User: The target is a META domain-containing protein from Bacteroidota.

Target sequence: MKHIILCALVISFFSCSPKLAPDSDWGRQRWVLVDLKGVPVQLSGSNRDAFVEFSTSDKRVSGNGGCNRFNGTYVIEKKGSIKFNEVVSTKMSCPDIAFETAFLEALNAVDRYDTEENSLFLKDGNKVMMILKSR

Starting nanobody, numbered sequentially along the chain: QVQLQESGGGLVQPGGSLRLSCAASGDISSFDRMGWYRQSPGKQRELVATIFSDGNTYHVYSVKGRFTISRENAKNAWYLQMNSLKPEDTGVYYCHAVDFDLEKSWGQGTQVTVSS

Backbone model:
Amino acid sequence: MKHIILCALVISFFSCSPKLAPDSDWGRQRWVLVDLKGVPVQLSGSNRDAFVEFSTSDKRVSGNGGCNRFNGTYVIEKKGSIKFNEVVSTKMSCPDIAFETAFLEALNAVDRYDTEENSLFLKDGNKVMMILKSR
Amino acid sequence: QVQLQESGGGLVQPGGSLRLSCAASGDISSFDRMGWYRQSPGKQRELVATIFSDGNTYHVYSVKGRFTISRENAKNAWYLQMNSLKPEDTGVYYCHAVDFDLEKSWGQGTQVTVSS
């Protein structure tokens, strides 16, 4: 109620700040990878699926690249632009190293985004590098 | 805003085929991407297939090998060839387009029903 009243009177901080992030709801969603560089991904439906999550409060990105967890930061300077920086991952043995390598390479190459419904398109120029679905 | 109109939906038996068409009122060479979403009963609308400006395509995994998106720039149209249809493919199919300014357009939807 206090946050709702503040939003009604002043528009809550969370309602008034989406211009610095692509969508404030991004921080409430896990973005599960469904396509990597044109190859559809079969989902198991578990936390082992590759995914990306955003923290809008500190502009951090994290997730799982198939085997290993990763984290880094992101910058959005204008609507439709995004850049991931300082992406690092754990180094556990990975049965599908080629998939994880391609995932991290794609993530590091991204410079644009677009959202539609519950899908997130991460792009390098006009080339789509990742398609993700919110869960 | 560009107007989109679907056609080609209908009732078909499992294992059958349908071809959906989307006609655009404007020049589709100006689109960043164009595609198909579907909404099954009781579910949220989901992305099925997309063709991007560079010709690359995406198909959701559940339809890979069965559905094929294509386009004809000269006719301002794109298509979804749906083969080996399953009851799970039942739903309303919407064509969708996004231009390079990220302006978005939706068709009104066409019903696809797969049942015996």

All structures and effects here come from computer prediction, with no binding measurements behind them.

What does F100T/L102G do in the binder's CDR3? Phe100 grazes the target's Asn126, and Leu102 rests against its Asp114.

Model: The modelled interface improves, and this design becomes the template. Neither new residue keeps a steady contact. Binder Arg33 and Tyr37 gain polar contacts with target Glu116, while Lys104 and Trp106 lose their hold on it. Shedding two greasy side chains may let the binder settle differently against this acidic patch.

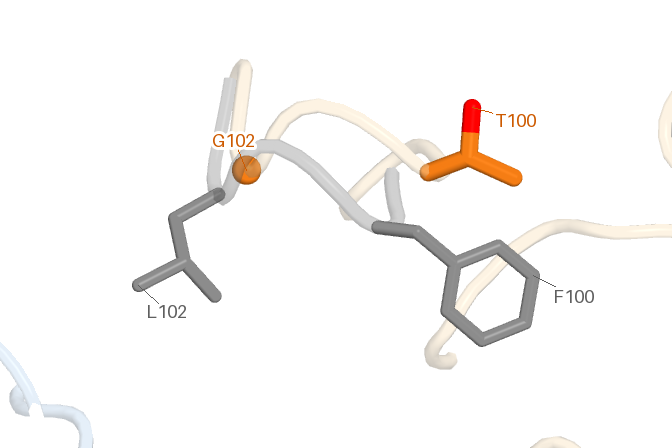
F100T/L102G, with the old binder laid onto the new pose and no target residue near enough to draw; close-ups show old side chains gray, new ones orange and the target blue. Each close-up shows one of several predicted models, with close polar atoms joined by dashes; a bond that most other predictions lack is treated as absent in the text.

User: What about R33Y/S53G? Arg33 in CDR1 forms salt bridges with target Asp114 and Glu116 and lies against Phe121. Ser53 in CDR2 brushes target Asn126.

Model: The design underperforms badly in silico. No reliable binding arrangement emerges, plausibly because tyrosine cannot supply the positive charge those two acids pair with.

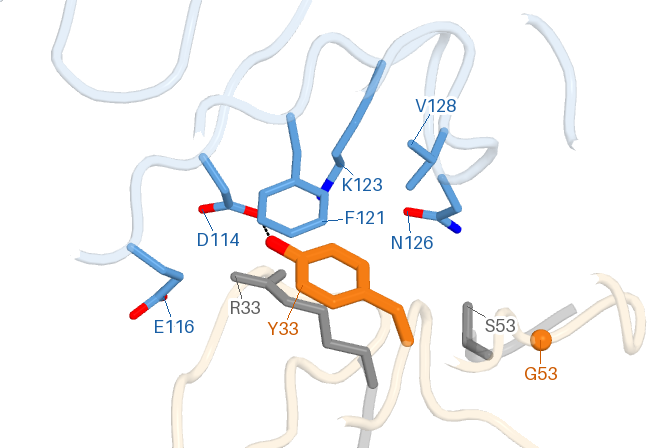
R33Y/S53G beside target Asp114, Glu116, Phe121 and Asn126.

User: And S53F/H59Y in CDR2? Ser53 only skims target Asn126, as His59 does target Pro40.

Model: The predicted effect is negative. Phe53 now packs against Asn126, and Tyr59 remains at the fringe of Pro40. These contacts do not explain the decline.

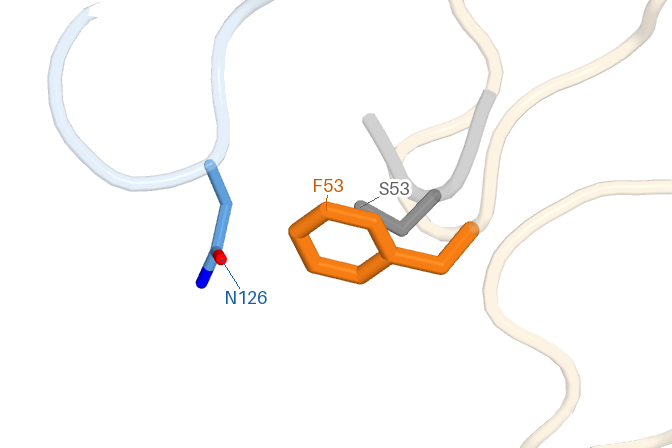
S53F beside target Asn126.

User: How does D32Q/H96R fare? Asp32 in CDR1 pairs with target Lys123 but sits near the like-charged Asp114. His96 in CDR3 packs against and hydrogen-bonds to target Glu116.

Model: It is predicted to weaken binding. Arg96 makes a salt bridge to Glu116, but Gln32 hardly reaches Lys123, and binder Arg45 loses its bridge to target Glu117. One new ion pair may not repay the two lost.

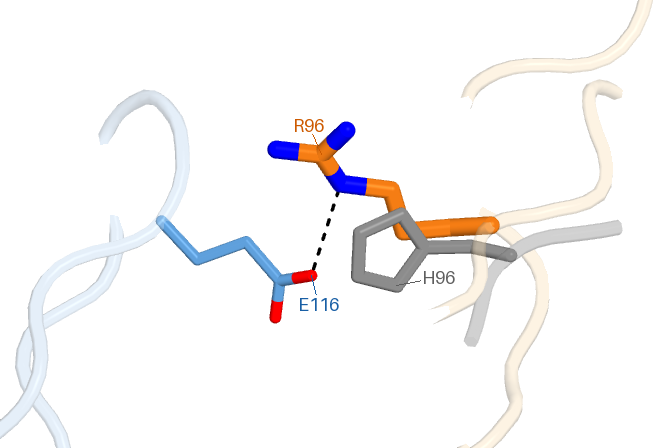
H96R beside target Glu116.

User: Take R33G/V98L. Arg33 bridges the target's two acids, and Val98 in CDR3 lightly touches one of them, Glu116.

Model: The modelled interface deteriorates sharply, leaving the binder's position uncertain. Glycine removes both the charge and the packing on target Phe121, a likely cause, though Leu98 may contribute.

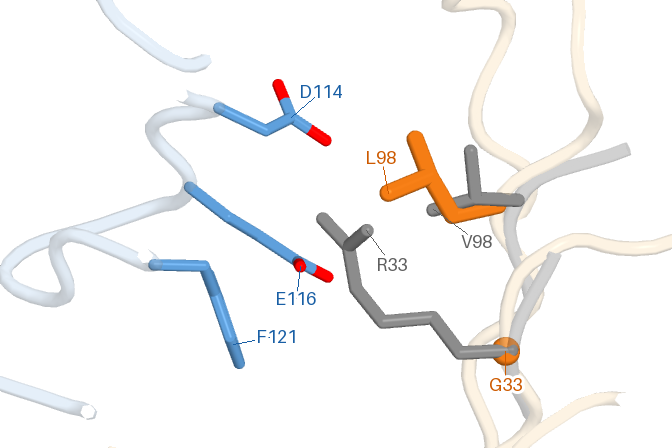
R33G/V98L laid onto the template's pose, near target Asp114, Glu116 and Phe121.

User: What happens with Y58V/H59Y? Tyr58 in CDR2 covers target Val34, Asp35 and Ile131, while His59 grazes Pro40.

Model: The pair is predicted to destabilize the complex greatly. Val58 reaches only Ile131, Tyr59 just brushes Asp35 and Pro40, and binder Leu47 loses contact with target Phe121. Valine is probably too short to cover the surface the ring did.

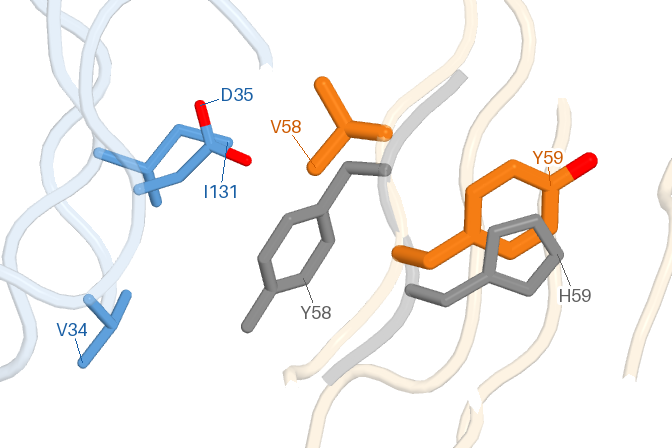
Y58V/H59Y beside target Val34, Asp35 and Ile131.

User: And R33K/Y58V? That replaces the arginine on target Asp114 and Glu116, and the ring on Ile131.

Model: The predicted effect is strongly negative, and no dependable pose is found. Lysine keeps the charge but lacks arginine's flat, multi-pronged tip. However, Val58 was also in the previous design, so the loss cannot be pinned on lysine.

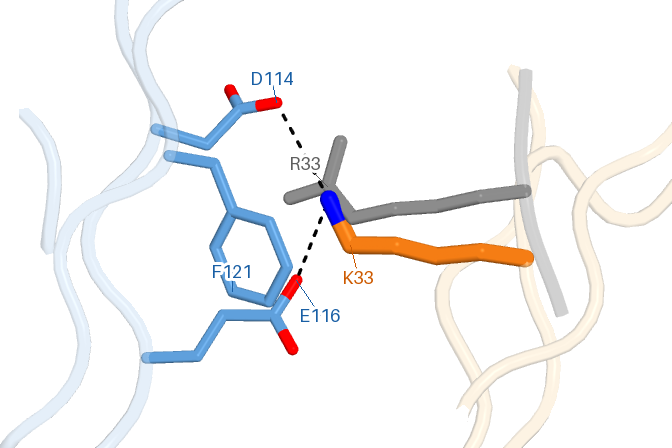
R33K near target Asp114, Glu116 and Phe121.

User: What of F52A/S53A in CDR2? Phe52 sits against target Phe121 and Val128, and Ser53 is at the edge of Asn126.

Model: This design outperforms the template in silico and replaces it, keeping F100T/L102G. Ala52 makes only glancing contact with Asn126 and Val128, while Ala53 packs against Asn126. Binder Leu47 gains target Ile131, and Tyr58 trades target Asp35 for Gly38 and a hydrogen bond to the Val128 backbone. Binder Tyr37 loses its hydrogen bond to Glu116. Less bulk here may let the neighbouring residues seat more closely.

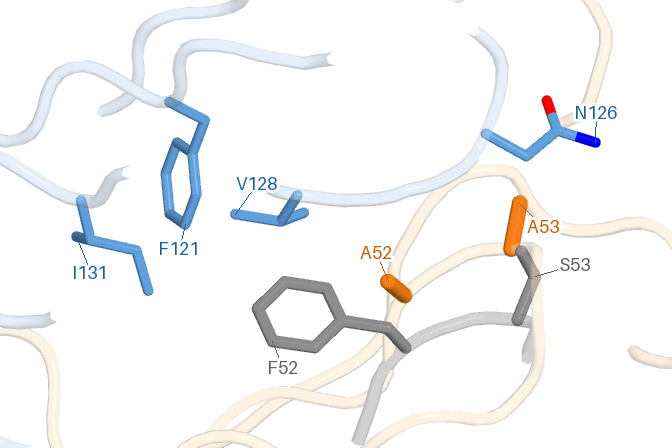
F52A/S53A near target Phe121, Asn126, Val128 and Ile131.

User: From there, what does D32S/Y58E do? Asp32 pairs with target Lys123. Tyr58 lies over target Gly38, Val128 and Ile131, bonding to the Val128 backbone.

Model: It is predicted to weaken binding severely, with no clear docking position. Serine gives up an ion pair, and glutamate would bring a charge onto a largely nonpolar patch. Either could be responsible.

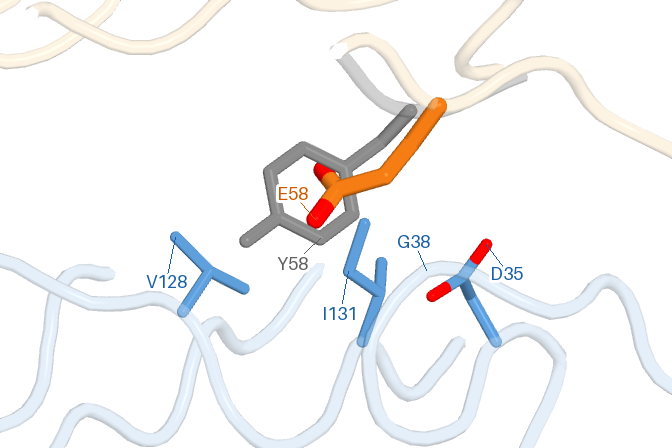
Y58E near target Asp35, Gly38, Val128 and Ile131.

User: How about R33E/K104Q? In this template Arg33 contacts target Asp114 and Phe121. Lys104 in CDR3 pairs with target Glu116 and hydrogen-bonds to the Thr115 backbone.

Model: The modelled interface deteriorates drastically, and the binder cannot be placed with confidence. Two positive charges facing an acidic strand are gone, and Glu33 would probably repel Asp114.

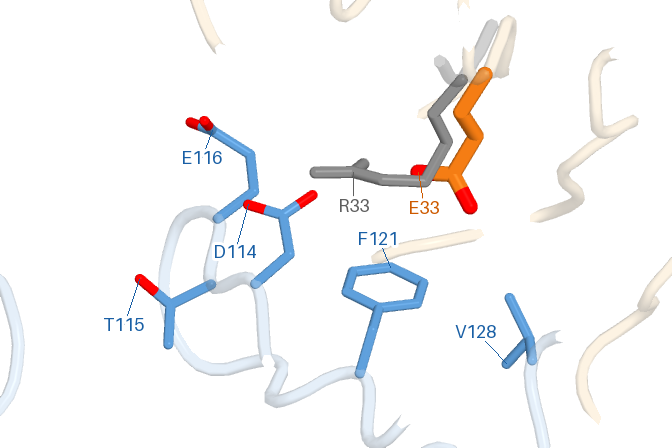
R33E laid onto the template's pose, near target Asp114, Glu116 and Phe121.

User: And D54W/Y58D? Asp54 in CDR2 rests on target Asn126, and Tyr58 on Val128 and Ile131.

Model: In silico it underperforms by a wide margin and yields no trustworthy pose. Aspartate is short and charged, seemingly a poor substitute for a ring on those hydrophobic residues. Tryptophan might also crowd the Asn126 loop.

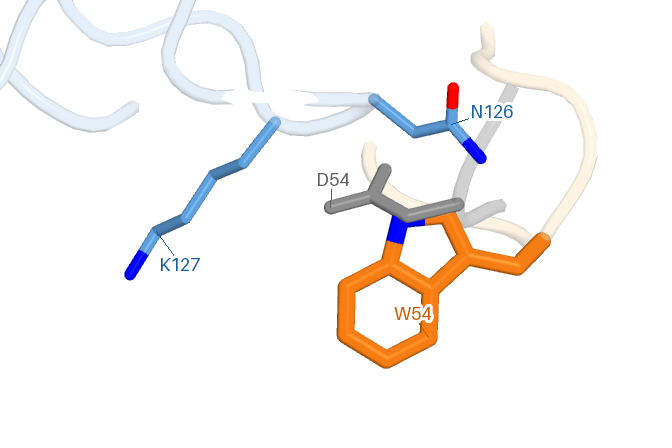
D54W laid onto the template's pose, near target Asn126 and Lys127.

User: What comes of R33L/A52S? Arg33 engages target Asp114 and Phe121, while Ala52 skims Asn126 and Val128.

Model: The predicted effect is large and negative, and the pose is unresolved. Leucine could in principle pack on Phe121 but cannot pair with Asp114, suggesting that hydrophobic contact is not enough, though Ser52 may share the blame.

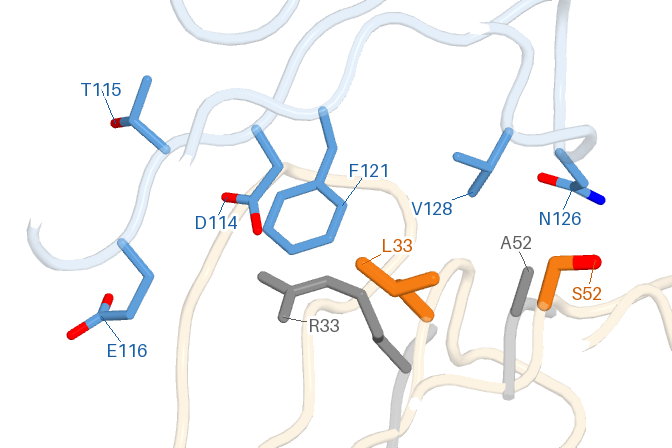
R33L/A52S near target Asp114, Phe121, Asn126 and Val128.

User: Consider Y58W/K104R. Tyr58 holds target Val128 and Ile131, and Lys104 holds Thr115 and Glu116.

Model: These changes are predicted to destabilize the complex heavily. No convincing arrangement appears, although ring and charge are both retained. Shape may matter at either site, since both replacements are larger and tryptophan lacks tyrosine's hydroxyl.

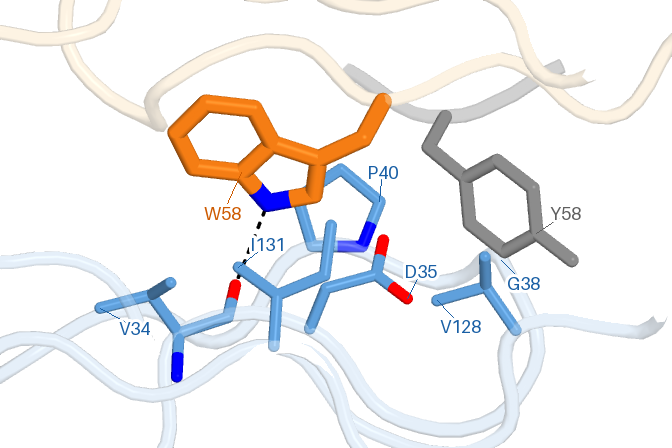
Y58W near target Asp35, Gly38, Val128 and Ile131.

User: What about D54I/Y58F? Asp54 touches target Asn126, and Tyr58 both packs against Val128 and bonds to its backbone.

Model: The modelled interface deteriorates substantially. Phe58 still covers Gly38, Val128 and Ile131 and adds Asp35, but the hydrogen bond is gone. Ile54 shifts to target Lys127, and binder Ala53 leaves Asn126. The missing hydroxyl, the lost Asn126 contacts or both could account for it.

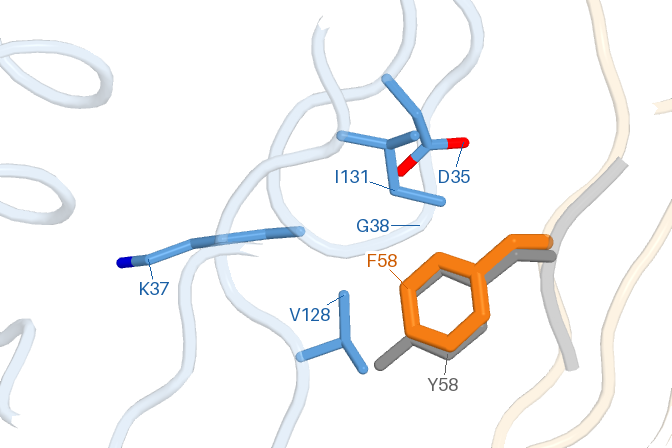
Y58F near target Asp35, Gly38, Val128 and Ile131.

User: And D32E/K104Y? Asp32 forms a salt bridge with target Lys123, and Lys104 with target Glu116.

Model: Binding is predicted to weaken greatly, with no well-defined complex. Tyrosine cannot replace the ion pair with Glu116, and the longer Glu32 might sit badly between target Lys123 and Asp114.

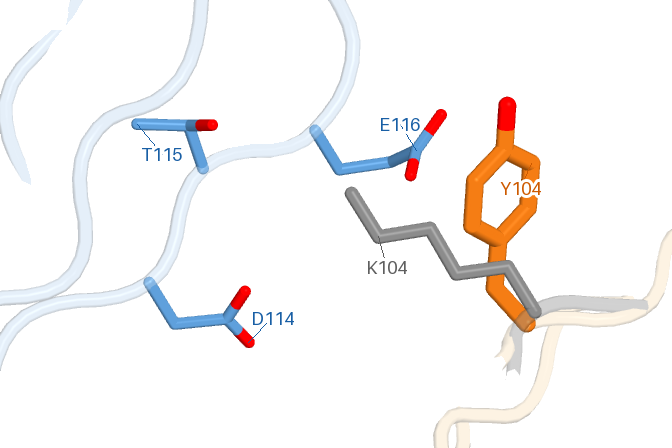
K104Y laid onto the template's pose, near target Asp114, Thr115 and Glu116.

User: What if A52F/T100F restores two original residues? Ala52 brushes target Asn126 and Val128, and Thr100 has no lasting contact.

Model: That design underperforms in silico. Phe52 regains Phe121 and Val128, while Phe100 finds no steady partner. Binder Tyr37 recovers its bond to Glu116, and Tyr58 reaches Val34 and Asp35 again. But binder Glu46 loses its salt bridge to target Lys133, Leu47 loses Ile131, and Ala53 loses Asn126. The ring at 52 may hold its neighbours away, though its effect is not isolated.

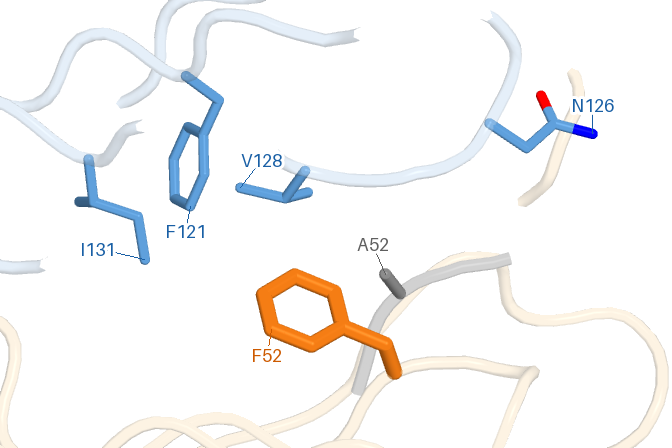
A52F near target Phe121, Asn126, Val128 and Ile131.

User: How does R33K/A52L do? Arg33 sits on target Asp114 and Phe121, with Ala52 close to Val128.

Model: The predicted effect is steeply negative, and the binder's placement is unreliable. Lysine may not reproduce arginine's geometry, and leucine returns bulk to a position that seems to favor little.

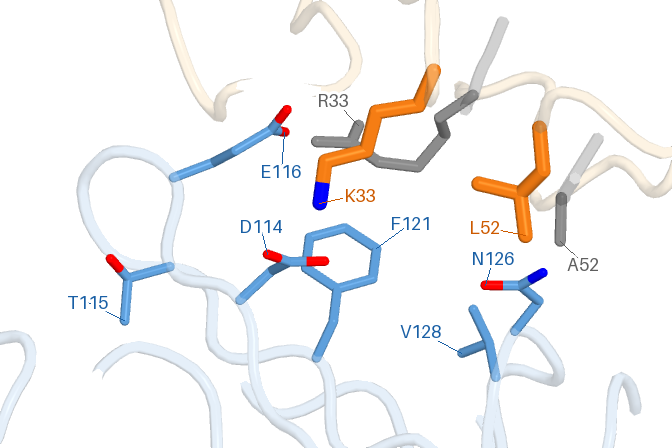
R33K/A52L near target Asp114, Phe121, Asn126 and Val128.

User: And R33T/Y58F, replacing the partner of target Asp114 and the residue bonded to the Val128 backbone?

Model: The combination is predicted to destabilize the complex profoundly, and no credible pose results. Threonine is short and neutral, and phenylalanine has no hydroxyl, so two polar anchors probably go at once.

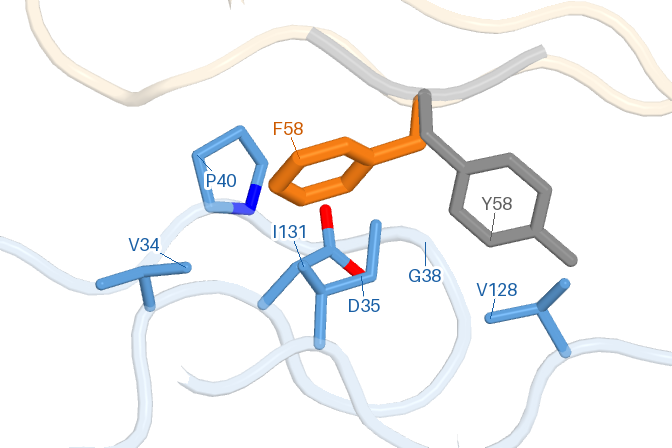
Y58F laid onto the template's pose, near target Gly38, Val128 and Ile131.

User: Which design is best overall, and what does this target want?

Model: The best carries F52A/S53A/F100T/L102G. It outperforms the starting nanobody in silico, with moderate confidence in its modelled interface.

Final sequence: QVQLQESGGGLVQPGGSLRLSCAASGDISSFDRMGWYRQSPGKQRELVATIAADGNTYHVYSVKGRFTISRENAKNAWYLQMNSLKPEDTGVYYCHAVDTDGEKSWGQGTQVTVSS

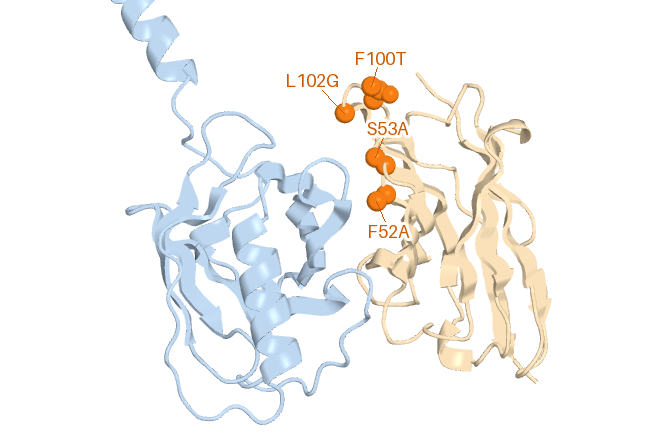
The final complex, with the target pale blue, the binder pale orange and the changed side chains as orange spheres.

The predictions favor matched charges: binder Arg33 on target Asp114 and Phe121, Lys104 on Glu116, and Asp32 on Lys123. In the binder's framework, Arg45 pairs with target Glu117 and Glu46 with Lys133. Binder His96, Tyr37 and Trp106 pack around Glu116.

On the more hydrophobic side, they favor tyrosine at binder position 58, offering a ring for target Val128 and Ile131 and a hydroxyl for backbone hydrogen bonding. Binder Leu47 covers target Phe121 and Ile131, and Tyr61 lies along the Pro40 to Gln42 loop.

Small side chains are favored at binder positions 52, 53, 100 and 102. The predictions argue against adding bulk there, removing the charges at 32 and 104, or replacing Arg33 or Tyr58 even with similar residues. Because every change came in a pair, each single-position preference remains an inference.